# A nanobody interface on L-rhamnose mutarotase

A tyrosine on a loop of bacterial L-rhamnose mutarotase is the landmark of this site, surrounded in the model by side chains from the CDR1 and framework of a 116-residue nanobody. All structures here, and all gains or losses in binding, come from computation rather than experiment.

Target sequence: MERVASIMYLYPGNKEEYKKRHDELWPEMKEALKAHGAANYSIFLDEKTDTLFAYVEVEDKAIYDKIAETEICQKWWKYMAPIMKSNPNNSPVAVDLKEVFYLA

Starting nanobody: QVQLQESGGGLVQAGGSLRLSCVASGRTFSDDQTVWFRQAPGKERKFVAAITGGSTGYAESVKGRFTISRDNAKNTVHLQMNSLKPEDTAVYYCHSFDTETRIDYWGKGTQVTVSS

Computed backbone of the complex, before any changes:
Amino acid sequence: MERVASIMYLYPGNKEEYKKRHDELWPEMKEALKAHGAANYSIFLDEKTDTLFAYVEVEDKAIYDKIAETEICQKWWKYMAPIMKSNPNNSPVAVDLKEVFYLA
Amino acid sequence: QVQLQESGGGLVQAGGSLRLSCVASGRTFSDDQTVWFRQAPGKERKFVAAITGGSTGYAESVKGRFTISRDNAKNTVHLQMNSLKPEDTAVYYCHSFDTETRIDYWGKGTQVTVSS
Repeated sequence: MERVASIMYLYPGNKEEYKKRHDELWPEMKEALKAHGAANYSIFLDEKTDTLFAYVEVEDKAIYDKIAETEICQKWWKYMAPIMKSNPNNSPVAVDLKEVFYLA
Repeated sequence: QVQLQESGGGLVQAGGSLRLSCVASGRTFSDDQTVWFRQAPGKERKFVAAITGGSTGYAESVKGRFTISRDNAKNTVHLQMNSLKPEDTAVYYCHSFDTETRIDYWGKGTQVTVSS
């Protein structure tokens, strides 16, 4: 399992909407995450800065990254893009974080 | 140099309409996300509407009244504001984010005042 962490950027005023959309995560999107080896997926919000911190454990990062090619992921991105900082292909703007400490 | 310039603000009676424009220079809007924010006196800047490629999104308070659109030929993003209410009174800002350089660009804002 690889541990993957990143930050993303929520637009102000969208905290409740972001949580609601994830509480109602589409079943097909959930299945796509599992099929690409994702587990223990958490997203944390710093409410002062509207910064999102995502953490996920993946079996193989290269396989996980292929989720971007799926139709369901592209639809999910399009759905989410208006409330968060997004790339031209609707994926969230993200900064990969380096792991600097791990305690099992 | 990237610059964003808003125009189209002003004083309007409740129920009226305004059309805001944001023109970019030094960078094309093309497929990049463009966002309108607004800021009322003494309050935080709040999301109003966004366009990313062909996808649009709106704050709940403006859905059905505001429409965001892009004119790539003129490198311009518009915000059509209909059925304006006094609570829409704010300075409206255009925002663009360059995903390659990770630089946020903001216009200087345009004042919208809606009288009751």

Residues are numbered sequentially along each chain, not by an antibody scheme. Binder residues Q33, V35, F37 and F47 gather around target Y11, and Q33 hydrogen-bonds both to this tyrosine and to the target backbone at A81, M84 and S86. Binder F47 and A50 cover target P82, while binder D104 forms a salt bridge with target K85. Each mutant is made from, and compared with, the current lead, initially the starting nanobody. All changes are in the binder.

## The CDR loops along the target's K78–V93 stretch

The first mutant carries S55G, removing a CDR2 side chain that rests against target K78. It scores far below the current lead, and no reliable pose is found. Glycine may both give up the packing and loosen the loop.

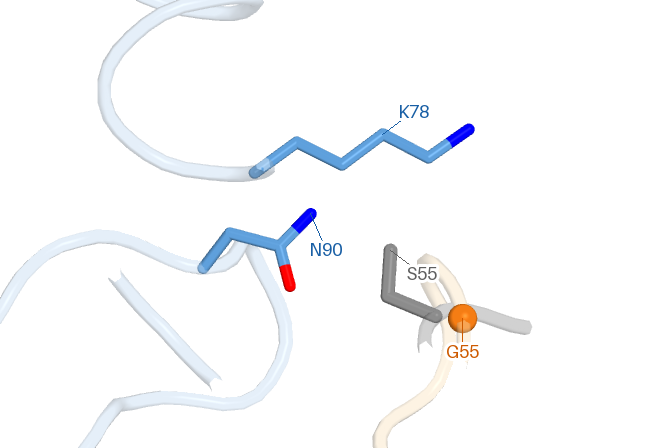
S55G laid onto the earlier pose near target K78 and N90, with the old side chain gray, the new residue orange and target residues blue. Here and below, any dashes link polar atoms that lie close in one sampled model; the text goes by what most predictions agree on, which may be fewer bonds.

D31I, G57V and R102L add hydrophobic side chains to all three CDRs. D31 lies against target P88, whereas G57 only grazes target P82, and R102 target V93, A94 and V95. The mutant is expected to be a weaker binder. Its placement is uncertain, and the cost cannot be divided among the changes.

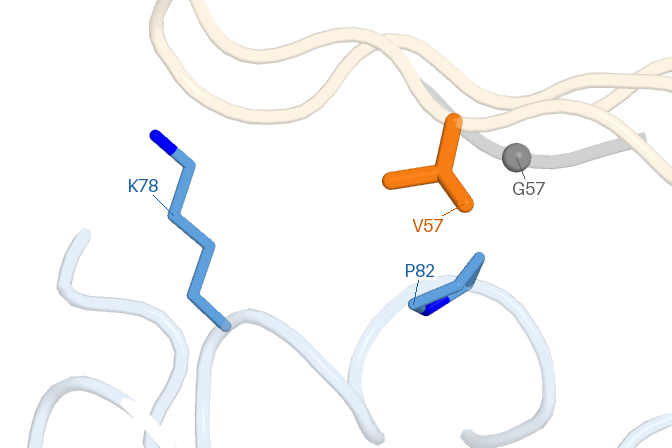
G57V beside target K78 and P82.

D32M alters a CDR1 residue that just reaches target P88, while F97A removes a CDR3 ring seated against target K85 and V93. Together they are predicted to be very harmful. No dependable complex emerges; loss of the ring's packing is a plausible cause, though it is not tested alone.

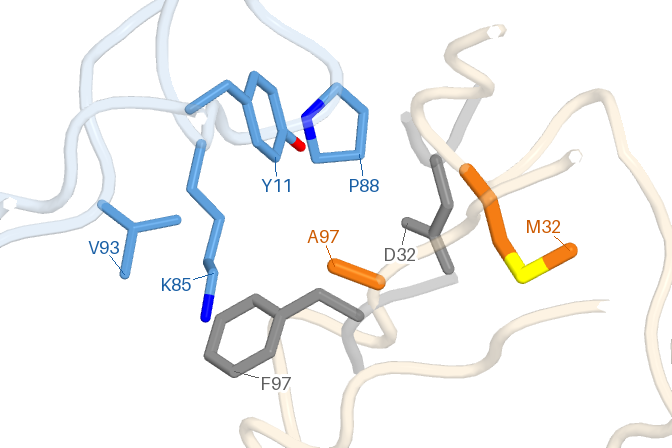
F97A and D32M with target Y11, K85, P88 and V93.

In CDR2, S55P replaces the serine against target K78, and T56I a threonine in marginal contact with target P82. This pair scores far below the current lead and cannot be placed with confidence. Proline may restrict the backbone in a way the loop accommodates poorly.

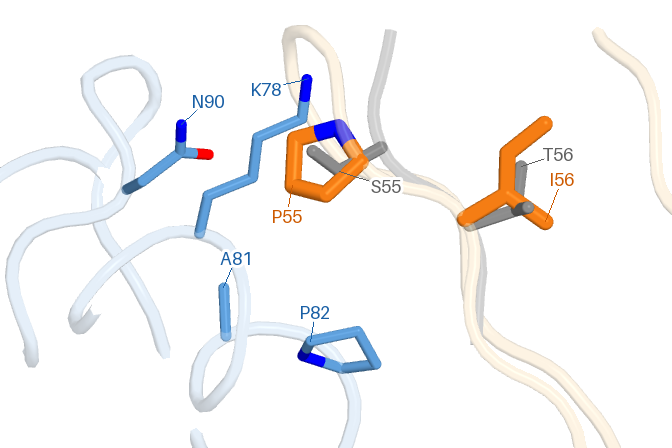
S55P and T56I near target K78, A81, P82 and N90.

The next mutant combines Q33T, T99Y and R102W. Q33 links target Y11 to the nearby target backbone, T99 leans on target N87, and R102 skims target V93 to V95. A weaker binder is expected, with no clear pose. Threonine is probably too short to reproduce glutamine's hydrogen bonds, although the new aromatic groups could also contribute.

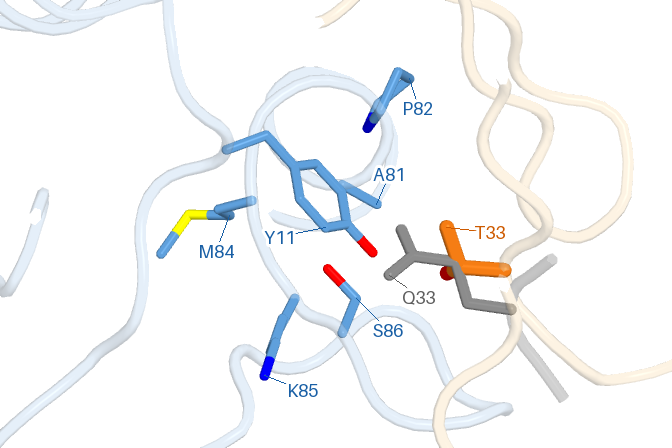
Q33T among target Y11, A81, M84 and S86.

G57V now appears alone, at the CDR2 glycine bordering target P82. It is predicted to be harmful. The geometry is unresolved, but the position may need glycine's small size or backbone freedom.

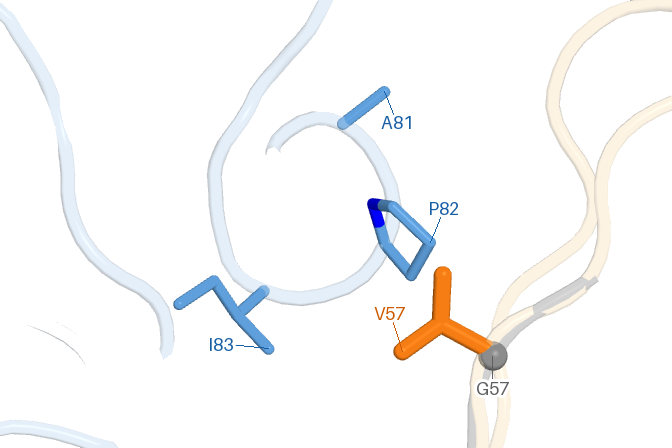
G57V superimposed on the earlier pose, with target A81, P82 and I83.

D32R reverses a charge at the fringe of target P88, and F97L replaces the ring against target K85 and V93. The combination is predicted to be harmless, scoring about level with the current lead, which is retained. R32 remains peripheral, and L97 keeps the packing on K85 but not V93. An aliphatic group can apparently do much of the ring's work, at least alongside R32.

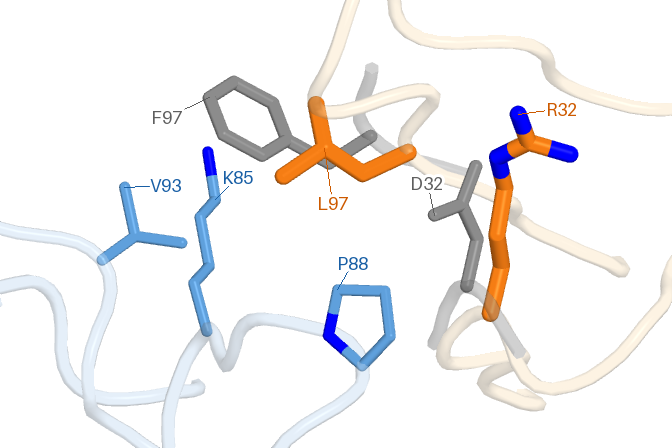
F97L and D32R with target K85, P88 and V93.

S55G, T56A and G57R rewrite the CDR2 segment that meets target K78 and brushes target P82. The mutant scores below the current lead and lacks a trustworthy pose. The drop is smaller than for S55G alone, suggesting that neighbouring changes partly offset it, by a means that remains unclear.

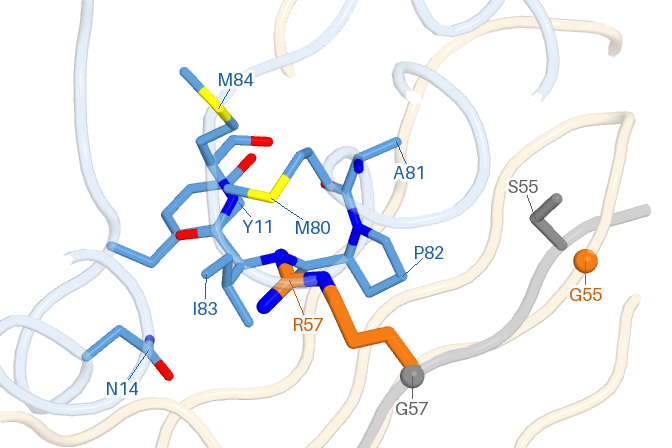
G57R and S55G laid onto the earlier pose, with target Y11, N14 and M80 to M84.

V35I enlarges a side chain against target Y11, and comes with G57F and R102E at positions lightly touching target P82 and V93 to V95, respectively. The set is predicted to be harmful, and its binding mode is uncertain. Bulk at position 57 is again a suspect, but either companion change could matter.

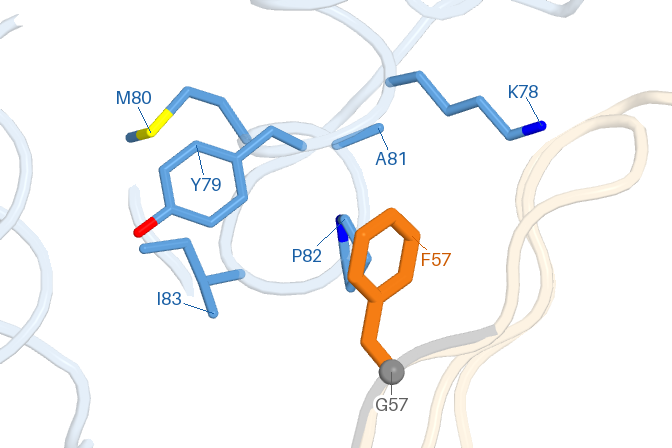
G57F overlaid on the earlier pose, beside target K78 to I83.

G57M alone places a flexible, unbranched side chain at the edge of target P82. This mutant is expected to be a weaker binder. Although no reliable structure explains it, the agreement with valine suggests that the difficulty lies in replacing glycine, rather than in branching.

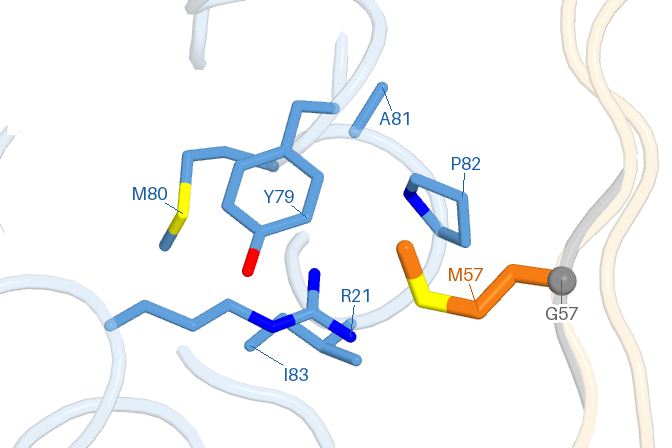
G57M set onto the earlier pose, with target R21 and Y79 to I83.

## Around the target's K85–N90 loop

T52N and G53N introduce amides into CDR2, while T99S trims a methyl group from CDR3. T52 only skirts target A81, S86 to P88 and N90; G53 has no steady partner; T99 rests on target N87. The mutant scores above the current lead and replaces it.

N52 now hydrogen-bonds to target N90 and the backbone of N87, and N53 to the backbone of target P88. S99 keeps only faint contact with N87 and P88, and binder Q33 gains packing against target K85. Amides, which both donate and accept hydrogen bonds, plausibly suit this polar loop, but the mutant does not separate the three contributions.

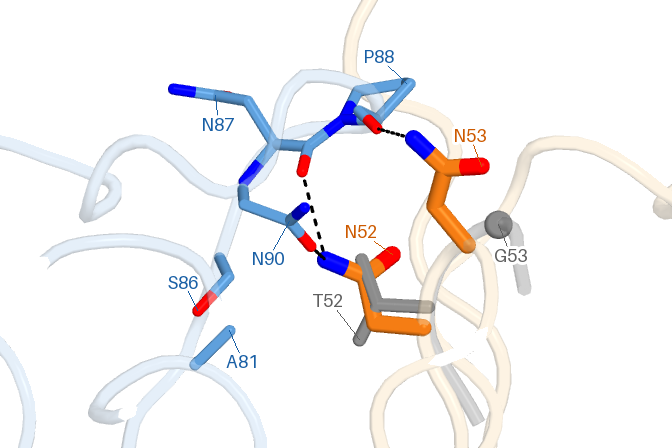
T52N and G53N with target S86, N87, P88 and N90.

F97R puts a positive charge where the ring meets target K85 and V93, and S99G removes the small side chain near target N87 and P88. A much weaker binder is expected. No convincing pose results; arginine may sacrifice hydrophobic packing while being repelled by the lysine.

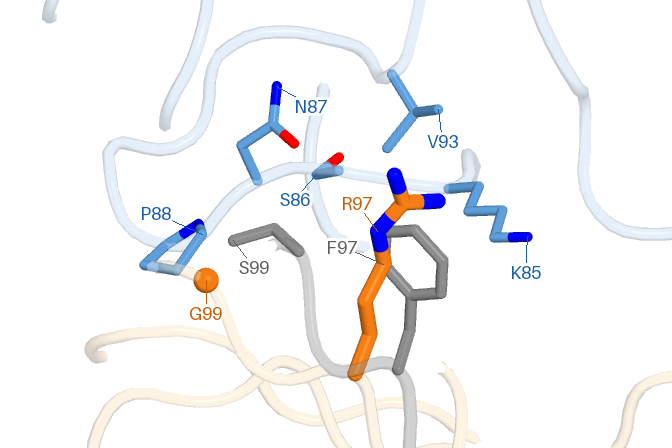
F97R and S99G near target K85, N87, P88 and V93.

T56I is next made alone, at the threonine that grazes target P82. It is predicted to be helpful and is carried forward. Isoleucine touches P82 just as lightly, while binder Q33 loses its packing on target K85 and binder S55 its packing on P82, so the contacts do not explain the gain. The result does point to proline as the likelier problem in the earlier S55P, T56I pair.

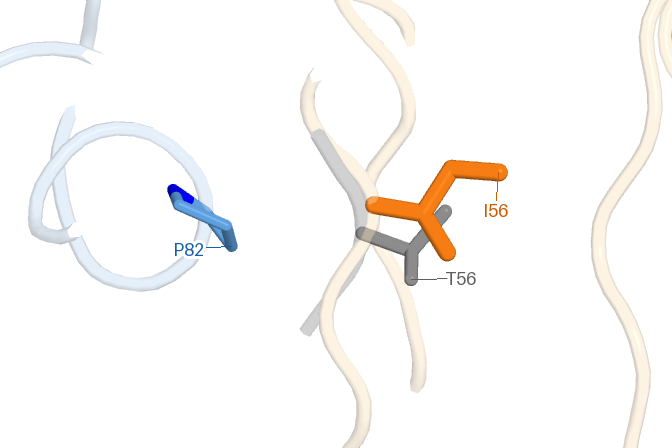
T56I beside target P82.

V35D, N52D and I56F alter, respectively, the packing on target Y11, the hydrogen bonds to target N87 and N90, and the slight contact with target P82. The mutant scores far below the current lead, with its placement unresolved. Burying a carboxylate against the tyrosine is probably costly, and aspartate at 52 lacks the amide's donor group, but neither effect is isolated.

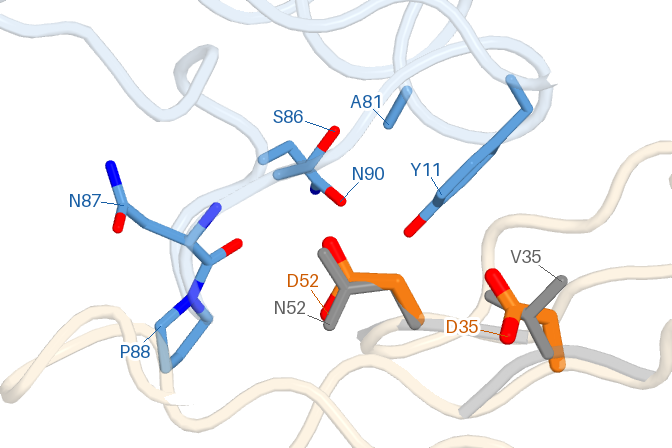
N52D and V35D laid onto the earlier pose, with target Y11, N87 and N90.

N53D changes a residue that hydrogen-bonds to the backbone of target P88 and, through its own backbone, to target N90. It is predicted to be harmful. D53 keeps only the bond to N90, presumably because a carboxylate cannot donate a hydrogen to the P88 carbonyl; the charge itself may also be unfavorable.

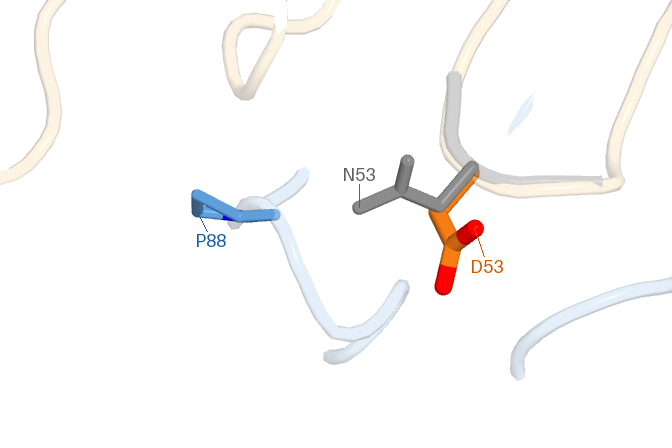
N53D next to target P88.

N53V replaces the same amide, together with G54L at a glycine whose backbone hydrogen-bonds to target K78. The mutant is expected to be a much weaker binder. V53 now lies against target P88 and L54 against target N89, their former hydrogen bonds are gone, and binder Q33 loses packing on target S86. Nonpolar contact seems a poor substitute for the polar fit of this turn.

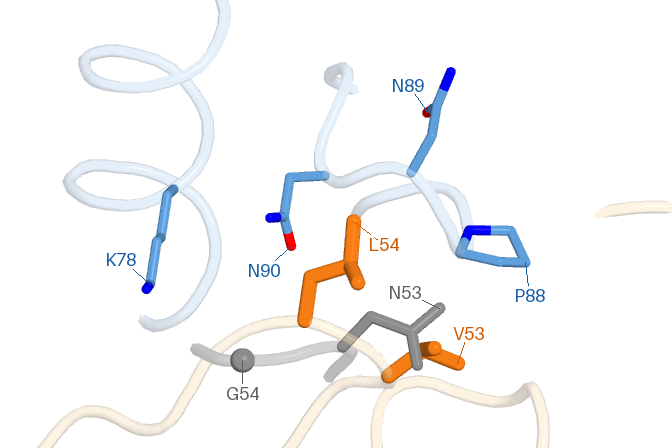
N53V and G54L with target K78, P88, N89 and N90.

S99T restores the original threonine where serine lightly touches target N87 and P88. The reversion scores far below the current lead, even though T99 regains its packing against N87. Serine is therefore preferred in this background. The contacts do not show why, although the added methyl might crowd the target loop.

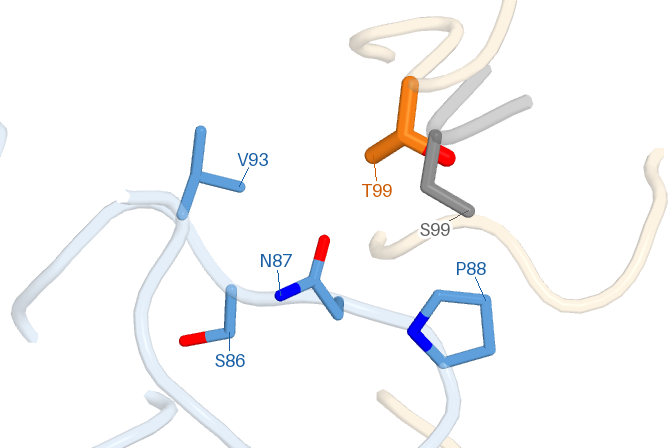
S99T near target S86, N87, P88 and V93.

## CDR2 between target K78 and N90

T34M changes a CDR1 residue with no persistent target contact, and S55A removes the hydroxyl from a serine that lies against target K78 and hydrogen-bonds to its backbone. The mutant is expected to be a stronger binder and becomes the current lead.

A55 fits against both K78 and target P82, M34 still has no steady partner, and binder N53 loses its bond to the target's P88 backbone. Alanine may suit the small nonpolar surface formed by lysine and proline, or methionine may act within the nanobody fold; the two are not tested separately.

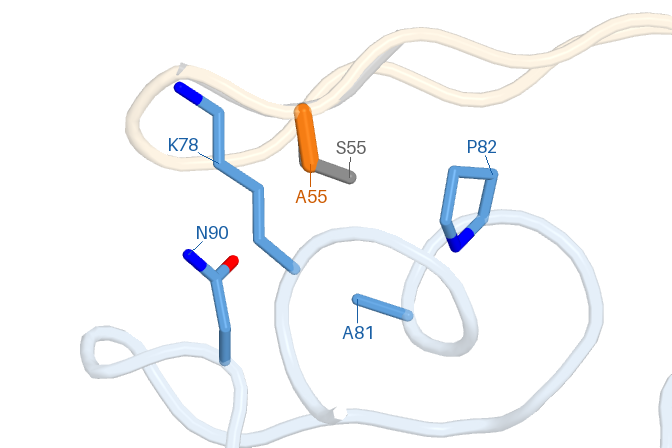
S55A with target K78, A81, P82 and N90.

N52V substitutes a nonpolar side chain for the amide bonded to target N90 and the N87 backbone. The change is predicted to be harmful. V52 makes only glancing contacts, and the backbone bonds from binder N53 to target N90 and binder G54 to target K78 disappear, although N53 recovers its bond to target P88. N52 thus appears to position the surrounding turn as well as making bonds of its own.

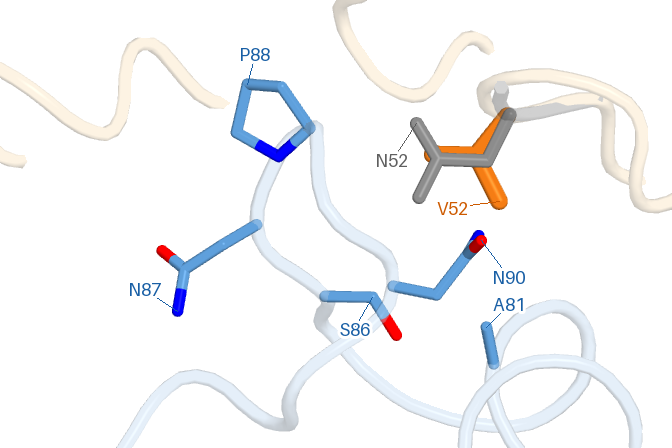
N52V among target A81, N87, P88 and N90.

## The interface as a whole

The best design carries T34M, T52N, G53N, S55A, T56I and T99S. It is expected to be a much stronger binder than the starting nanobody, and its interface is modelled with confidence.

Final nanobody: QVQLQESGGGLVQAGGSLRLSCVASGRTFSDDQMVWFRQAPGKERKFVAAINNGAIGYAESVKGRFTISRDNAKNTVHLQMNSLKPEDTAVYYCHSFDSETRIDYWGKGTQVTVSS

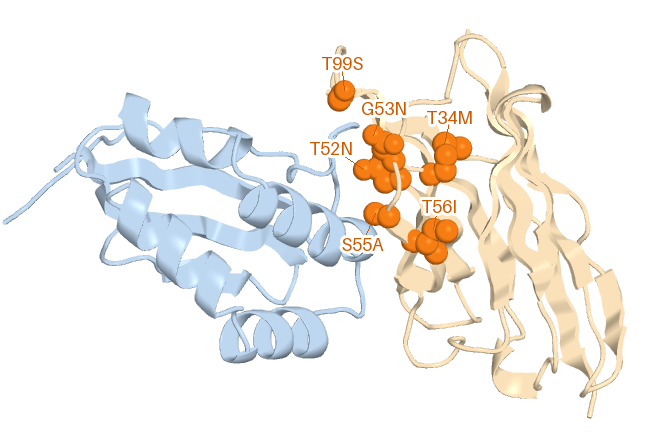
The final complex, with the target pale blue, the binder pale orange and side chains that differ from the start as orange spheres.

The predictions favor a binder that surrounds target Y11 and P82 with nonpolar side chains, here V35, F37, F47 and A50, while Q33 reaches the tyrosine and the adjacent target backbone. Target K85 is met by acidic D104 and a sizeable hydrophobic residue at 97, phenylalanine or possibly leucine. These assignments rest on modelled contacts and combined changes, since none of those binder positions is varied alone.

Along the target's N87–N90 loop, single changes favor binder asparagine over valine at 52, asparagine over aspartate at 53, and serine over threonine at 99. Toward target K78 and P82, the preferred CDR2 has glycine at 54, alanine or serine at 55, isoleucine at 56 and glycine at 57.

The predictions argue against glycine at 55 and bulk at 57. Less directly, they disfavor proline at 55, charge at 35, a shorter residue at 33, hydrophobic replacements at 53 and 54, and alanine or arginine at 97. Added contact alone is a poor guide: the favored binder pairs a hydrophobic cradle for the tyrosine with a compact, hydrogen-bonding turn against the target's polar loop.